# Side-chain replacements in a minibinder against a contractile injection system tube protein

The target is a contractile injection system tube protein N-terminal domain-containing protein from a Kofleriaceae bacterium.

Target sequence: MSVKGHGPLEKLTLVNLDRSGQVVAQYNPKEFQLDKAASWSPTASRGDQPELTFQGSNPRTLQLELFFDTYETGEDVHERYVGPLQELALVMPPNPATGRSDEADKRPPRVAVIWGGAGPGGPAGGHRLPRFIGVVESVATKYTMFLPDGTAVRATCAIKLLEADRASFRVGAPR

Starting 64-residue minibinder: SKEEEIRYKIQYYEVKLYYLEEETLEEYRKMGGLSKEEAKEEYAEEINKYKSKIKDLKKELEEQ

Predicted structure:
Amino acid sequence: MSVKGHGPLEKLTLVNLDRSGQVVAQYNPKEFQLDKAASWSPTASRGDQPELTFQGSNPRTLQLELFFDTYETGEDVHERYVGPLQELALVMPPNPATGRSDEADKRPPRVAVIWGGAGPGGPAGGHRLPRFIGVVESVATKYTMFLPDGTAVRATCAIKLLEADRASFRVGAPR
Amino acid sequence: SKEEEIRYKIQYYEVKLYYLEEETLEEYRKMGGLSKEEAKEEYAEEINKYKSKIKDLKKELEEQ
Repeated sequence: MSVKGHGPLEKLTLVNLDRSGQVVAQYNPKEFQLDKAASWSPTASRGDQPELTFQGSNPRTLQLELFFDTYETGEDVHERYVGPLQELALVMPPNPATGRSDEADKRPPRVAVIWGGAGPGGPAGGHRLPRFIGVVESVATKYTMFLPDGTAVRATCAIKLLEADRASFRVGAPR
Repeated sequence: SKEEEIRYKIQYYEVKLYYLEEETLEEYRKMGGLSKEEAKEEYAEEINKYKSKIKDLKKELEEQ
């Protein structure tokens, strides 16, 4: 029986590809938005009518919203979910194996987003596809429920990622 | 559940292993001087660590 999408691993997962860690969604988002755009600029031309200059293809972007609720356990939702998620938007720590950060690693990590389906490059290509590989551009967080001692137990995170292929990273401009 | 936790740990290491191997190939293609096998020798300890973790986790899963 060929049963796609019925495996035990149905929750959306963000995997840190460069360092340790993953975030498994508590609830799958109802939707996500995947966008692709090209950049065009008007340029001065002969006369008063501008021409469009193709500036390049922009990376795809992925937007999704995750909801976390730790009320039943009393765990701090930040410690359990939001903190690890926010760390994906931070510059990587030094490589734990060497204690160093080389220049290519002075950036946020690559993140694989896995949500059902087959993974790229798997045997036969049929099972656990990362839907998207990129870097986290932003994590916008709202904490919406608190225990009497101030512990947050509910949050929403709006996440935007920029698609990045394996070889296309440049470390940003000098600070 | 415990079984579910183990399955997500396996997924984690399988994904990391796949992209570690792809990354070594990409890096050496960019440099233009070394074979895929030479690149894999540089990362062999890390590759074997992930393979061992996957093997142990799969055995643990069977015991559930």

Binder helix 1 lies across the target strands bearing T13, V15, Q22, V24, I114 and I133, and the neighbouring loops. Binder Y8, Q11, Y12 and K16 form hydrogen bonds, Y19 packs on target L17, P130 and I133, and binder E4 and E23 form salt bridges with target K11 and R110, respectively.

All structures and binding effects described here come from computational prediction, with no laboratory measurement. Each candidate is built from and compared with the incumbent, the best design so far. Residues belong to the binder unless assigned to the target.

## Y43W

Y43W is predicted to bind more tightly and becomes the incumbent. In helix 2, Y43 has no stable contact, whereas tryptophan packs on V171, A173 and P174 in the target's C-terminal tail. Its larger ring plausibly suits this nonpolar stretch. The binder repositions, losing packing on target L9 but bringing T24 and Y28 against target V171 and pairing E23 with target R166.

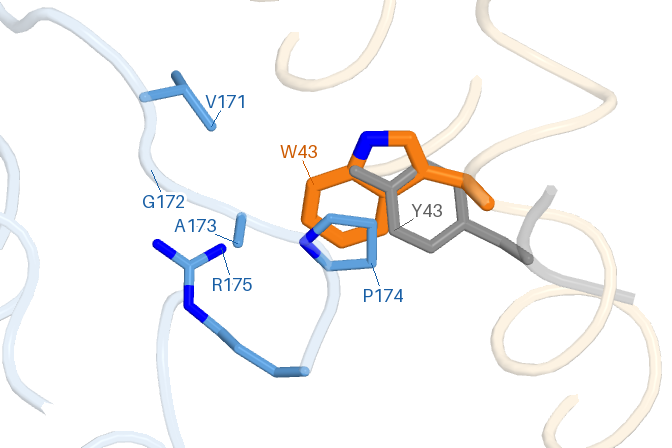
Y43W beside target V171 to R175, with the old side chain gray, the new one orange and target residues blue. These views use one predicted model apiece and draw its polar contacts as dashes; the text follows the consensus of the predictions, so the two can differ.

## K49D

With K49D, the candidate is predicted to bind much more weakly and is discarded. K49 in helix 2 only grazes target R175, and aspartate makes no lasting contact. That small difference does not explain the result, but the binder also shifts, losing E23's salt bridge and the packing of T24 and Y28 on target V171.

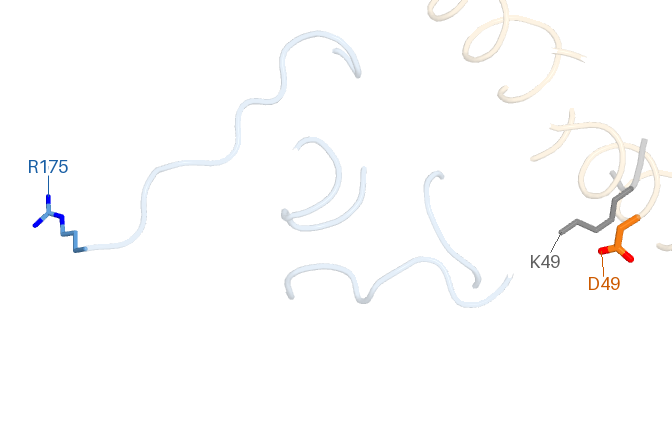
K49D near target R175.

## Y12E/V15T/W43R

Y12E/V15T/W43R is predicted to bind more weakly, so the incumbent stays. E12 keeps the hydrogen bond to the backbone of target G21 but loses the tyrosine's packing on target V15. T15 retains the valine's contacts with target V15 and I114, while R43 disengages from the tail. Reduced nonpolar packing may outweigh the salt bridges gained in the altered pose.

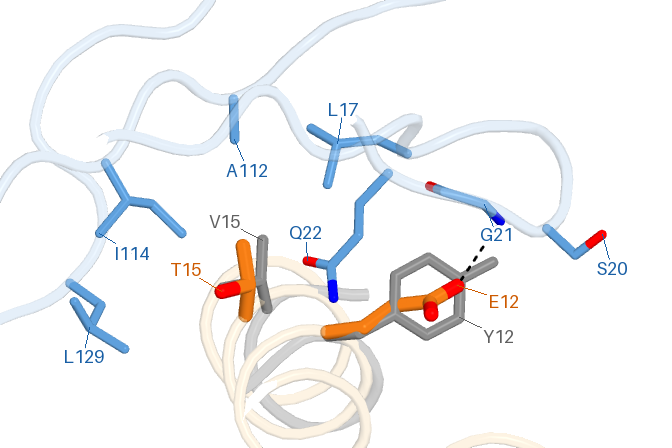
Y12E and V15T with target G21, Q22 and I114.

## R7Y/Y8L/E22D

For R7Y/Y8L/E22D, predicted binding is much weaker, and the candidate is dropped. No reliable pose emerges. In the incumbent, R7 pairs with target E10, Y8 packs on target K11 and V24 and hydrogen-bonds to that lysine's backbone, and E22 brushes target R166. Removing R7's charge or Y8's ring and hydroxyl could each contribute.

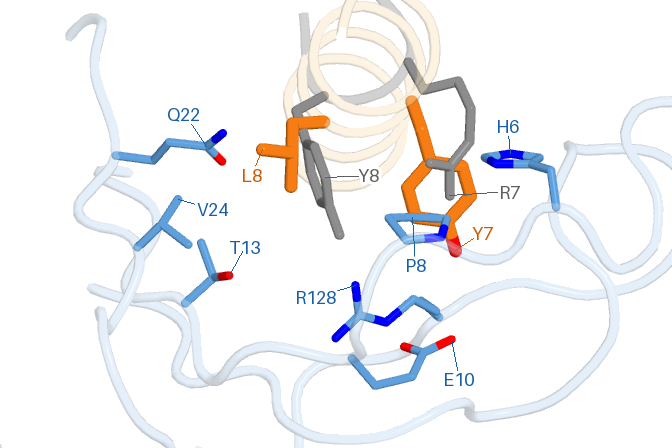
Y8L and R7Y near target E10, T13, Q22 and V24.

## Q11R/M31F/W43Y

The Q11R/M31F/W43Y candidate is predicted to bind much more weakly and is set aside. R11 trades the glutamine's hydrogen bond to target T13 for polar contacts with target E10 and K11. Position 31 moves from target R170 to A167. Tyrosine at 43 again fails to hold the tail, consistent with a need for the larger ring, although the replacements are not tested separately.

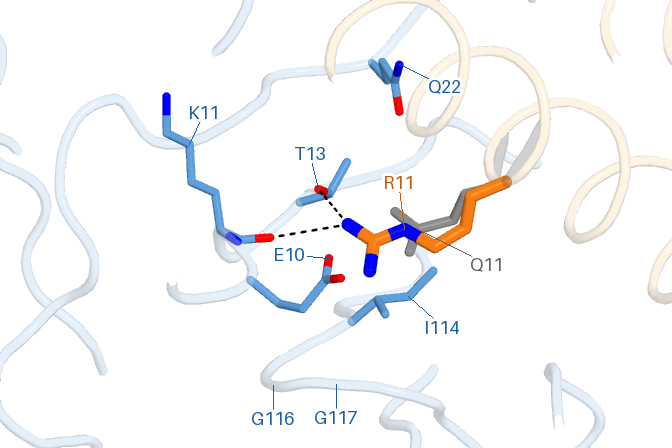
Q11R among target E10, K11, T13 and I114.

## E4A/E23K/K49R

E4A/E23K/K49R is also predicted to bind much more weakly, leaving the incumbent in place. A4 gives up the salt bridge to target K11, and R49 has no stable partner. K23 loses the bridge to target R166 and, in a shifted pose, sits near target R110, where like charges probably repel.

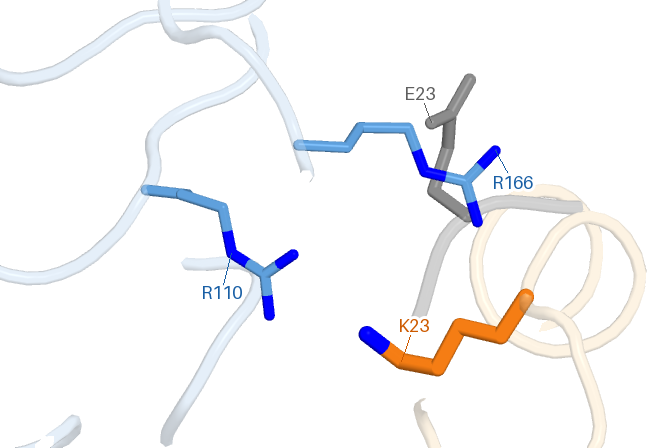
E23K with target R110 and R166.

## Y8L/E23Q/E46K

Predicted binding is much weaker with Y8L/E23Q/E46K, which is not retained. The candidate has no dependable pose, so explanations rest on the old contacts. Leucine lacks Y8's hydroxyl, glutamine cannot form E23's salt bridge, and lysine adds positive charge where E46 packs on target R175.

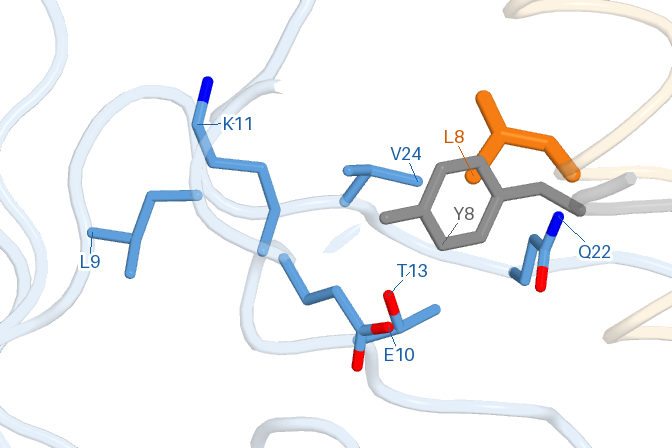
Y8L beside target L9, K11, T13 and V24.

## E4K/Y12L/E14K

E4K/Y12L/E14K is predicted to bind much more weakly and is rejected. Its placement is uncertain. E4K reverses the charge facing target K11, and Y12L removes the ring lying on target V15, G21 and Q22. E14 has no stable contact to lose, although both new lysines may be unwelcome near this arginine-rich site.

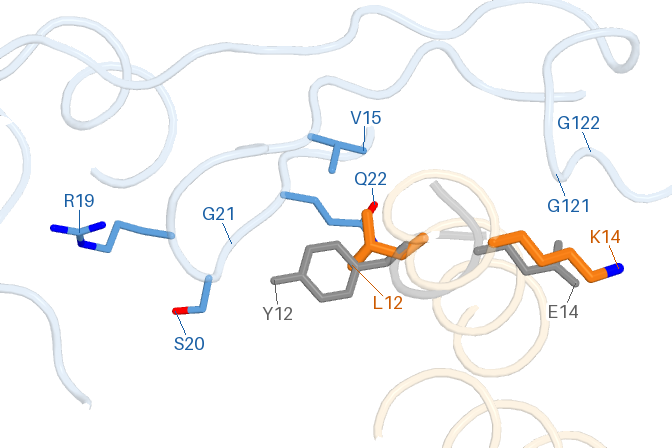
Y12L and E14K, superimposed on the incumbent's pose, near target V15, R19, G21 and Q22.

## Y18E/E26K/E42L

The incumbent also survives Y18E/E26K/E42L, which is predicted to bind much more weakly. E18 exchanges the tyrosine's packing on target P120 and R131 for salt bridges with target R128 and R131. K26 puts positive charge beside target R166, and L42 loses a marginal contact with target P174. The new bridges apparently cannot offset the lost packing and likely repulsion.

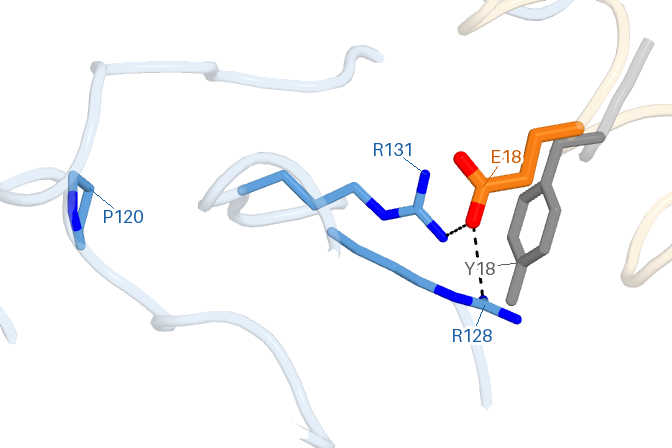
Y18E with target P120, R128 and R131.

## E42A

On its own, E42A is predicted to bind much more weakly and is not kept. Alanine loses only a glancing contact with target P174, too little to explain the effect. As with K49D, however, the pose changes and E23's bridge to target R166 and T24's packing on target V171 disappear.

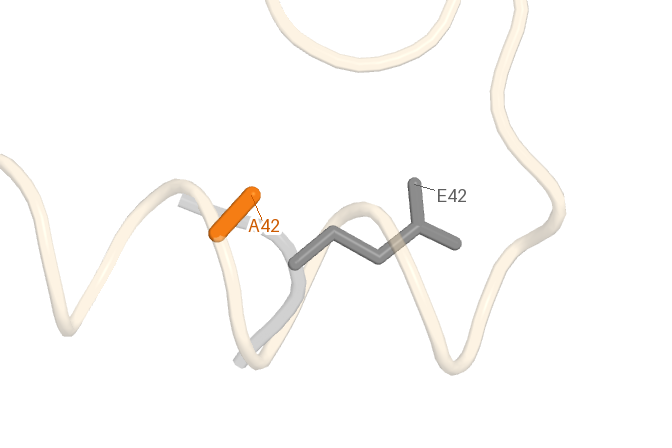
E42A, with the old binder superimposed on the new pose and no target residue close enough to draw.

## E27A/E42A/K49D

E27A/E42A/K49D is predicted to bind more tightly, and all three replacements enter the incumbent. In helix 1, E27 packs on target R166, whereas A27 packs on target V171. A42 skims target P174, and D49 has no stable contact. R7 and Y8 regain target L9, and the E22 backbone hydrogen-bonds to target R166.

Since E42A and K49D are each unfavorable alone, E27A probably enables the gain, perhaps by fitting a small methyl group against the valine. It is not tested singly, so the benefit may require the combination.

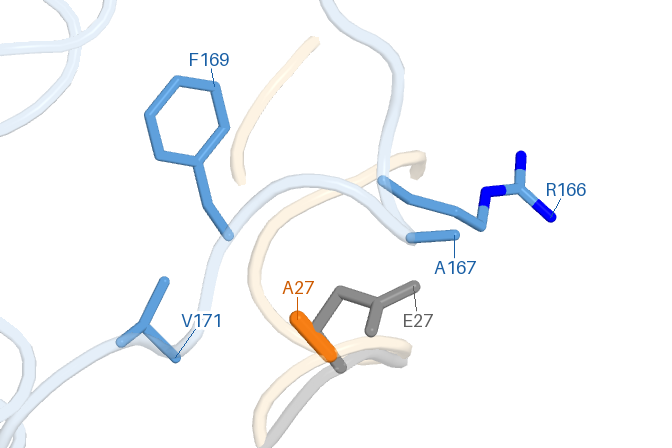
E27A near target R166, A167, F169 and V171.

## E22D/W43Q/Y50W

With E22D/W43Q/Y50W, binding is predicted to be much weaker, and the incumbent stands. The binder shifts and position 22 loses its backbone hydrogen bond to target R166. Q43 leaves target A173 and P174, and W50 loses the tyrosine's hydrogen bond to target R175. Together these changes suggest a loosened hold on the tail.

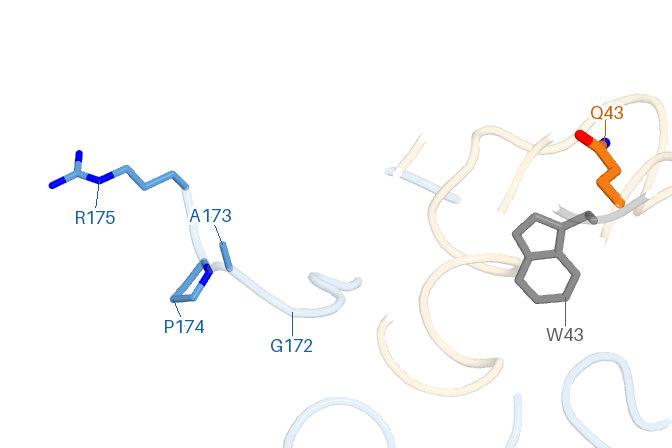
W43Q beside target G172 to R175.

## T24M/A42L/W43K

T24M/A42L/W43K is predicted to bind much more weakly and is discarded. None of the new side chains holds a target contact in the altered pose. Methionine lacks the hydroxyl with which T24 can bond to target R110, and its packing on target V171 also goes. L42 and K43 lose touch with target P174, lysine offering no flat surface in place of the tryptophan ring.

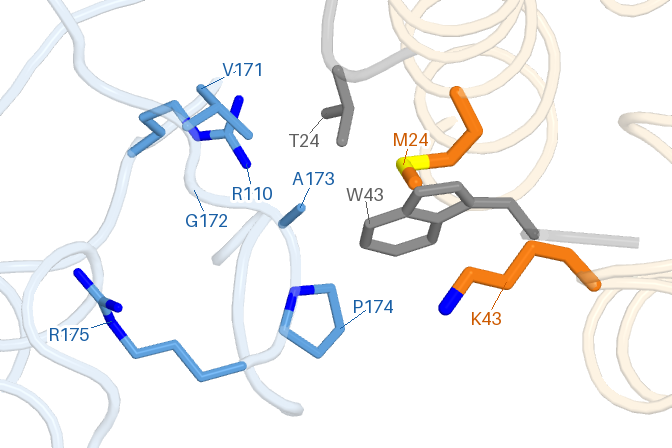
W43K and T24M with target R110 and V171 to R175.

## E21L/M31S/A44K

The E21L/M31S/A44K candidate is predicted to bind more tightly and takes over as incumbent. M31 packs on target R170 and V171; serine keeps the former contact and hydrogen-bonds to the valine's backbone. Positions 21 and 44 lack stable contacts before and after. E23 gains packing on target I133, while T24 leaves target V171. The serine's hydrogen bond is a plausible contributor, but indirect effects of the other replacements cannot be excluded.

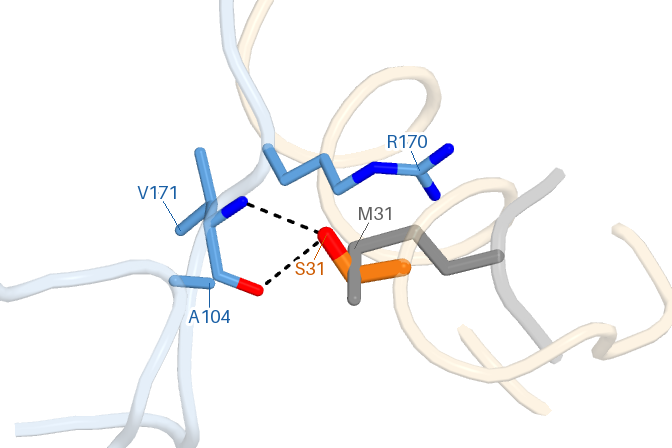
M31S near target A104, R170 and V171.

## K16F/E22D/S31Q

K16F/E22D/S31Q is predicted to bind much more weakly and is not adopted. No trustworthy pose is obtained. Phenylalanine cannot reproduce K16's hydrogen bonds to the backbones of target N16 and R19. Glutamine may be too long for S31's bond to target V171, and E22D alters the residue contacting target R166.

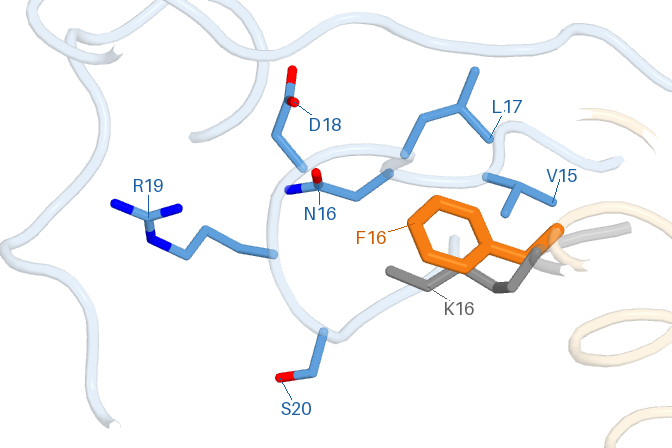
K16F, superimposed on the incumbent's pose, beside target V15 to S20.

## A27E/K30R/W43K

Much weaker binding is predicted for A27E/K30R/W43K, so the incumbent remains. E27 forms a salt bridge with target R166 in place of alanine's packing on target V171. R30 loses the backbone hydrogen bond to target R170, and K43 leaves the tail as the binder moves. Again, a new salt bridge appears not to compensate for lost packing.

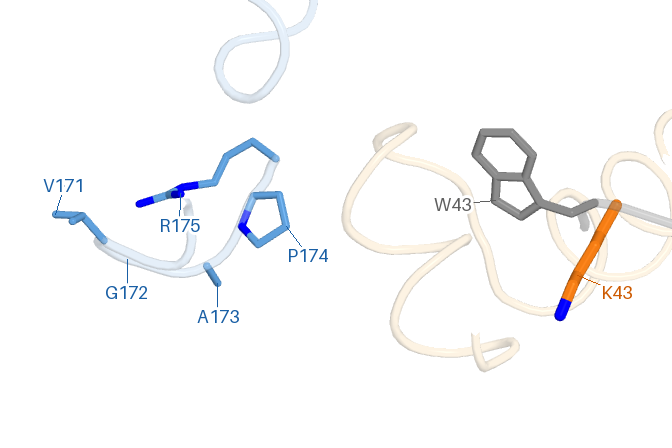
W43K alongside target V171 to R175.

## Y19L/E22D/A27Q

Y19L/E22D/A27Q is predicted to bind much more weakly and is dropped. Its pose is unresolved. Leucine may underfill the nonpolar patch of target L17, A112 and I133 that Y19 covers, and glutamine may crowd target V171. E22D, at the contact with target R166, appears only in combinations, so its share is unknown.

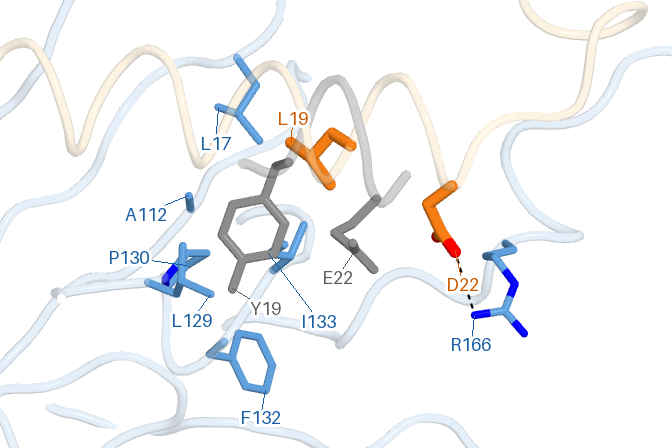
Y19L and E22D with target L17, A112, I133 and R166.

## T24M/A42L/W43K

Applied to the present incumbent, T24M/A42L/W43K is again predicted to bind much more weakly and is rejected. The hydrogen bond from position 24 to target R110 and the contacts of 42 and 43 with the tail vanish. R7, Y8 and Q11 also leave target L9, suggesting that the disturbance spreads along helix 1.

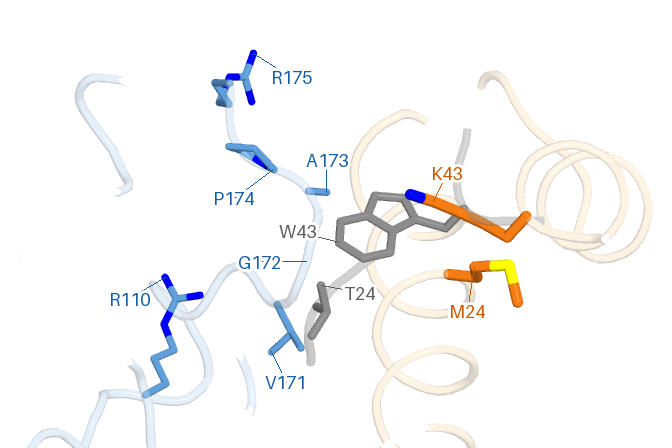
W43K and T24M near target R110 and V171 to R175.

## What the predictions favor

The best design carries E21L/E27A/M31S/E42A/Y43W/A44K/K49D. It has a confidently modelled interface and is predicted to bind much more tightly than the starting design.

Final sequence: SKEEEIRYKIQYYEVKLYYLLEETLEAYRKSGGLSKEEAKEAWKEEINDYKSKIKDLKKELEEQ

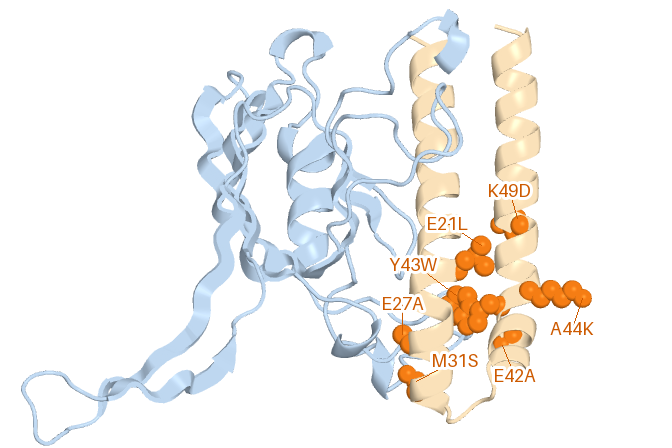
The final complex, with the target pale blue, the binder pale orange and side chains that differ from the start as orange spheres.

The predictions favor a binder that covers the target's strands and also holds its C-terminal tail. Along helix 1, that means tyrosines at 8, 12, 18 and 19 and valine at 15 for packing, with Q11 and K16 supplying hydrogen bonds to target T13 and the N16 to R19 loop. Near target R110 and R166, the preferred residues are a hydrogen-bonding threonine at 24 and glutamates at 22, 23 and 26.

At the tail, the clearest preference is tryptophan at 43, against target V171, A173 and P174. Y28, a small nonpolar residue at 27 and a short hydrogen-bonding residue at 31 accompany it, with E46 reaching the backbone of target R175. Most of these assignments rest on combined replacements and remain inferences.

The predictions disfavor replacing W43 with smaller or polar side chains, exchanging the interface tyrosines for leucine, placing lysine beside target arginines, and trading packing for salt bridges. Peripheral replacements such as E42A and K49D are favorable only in combination and should be assessed in context.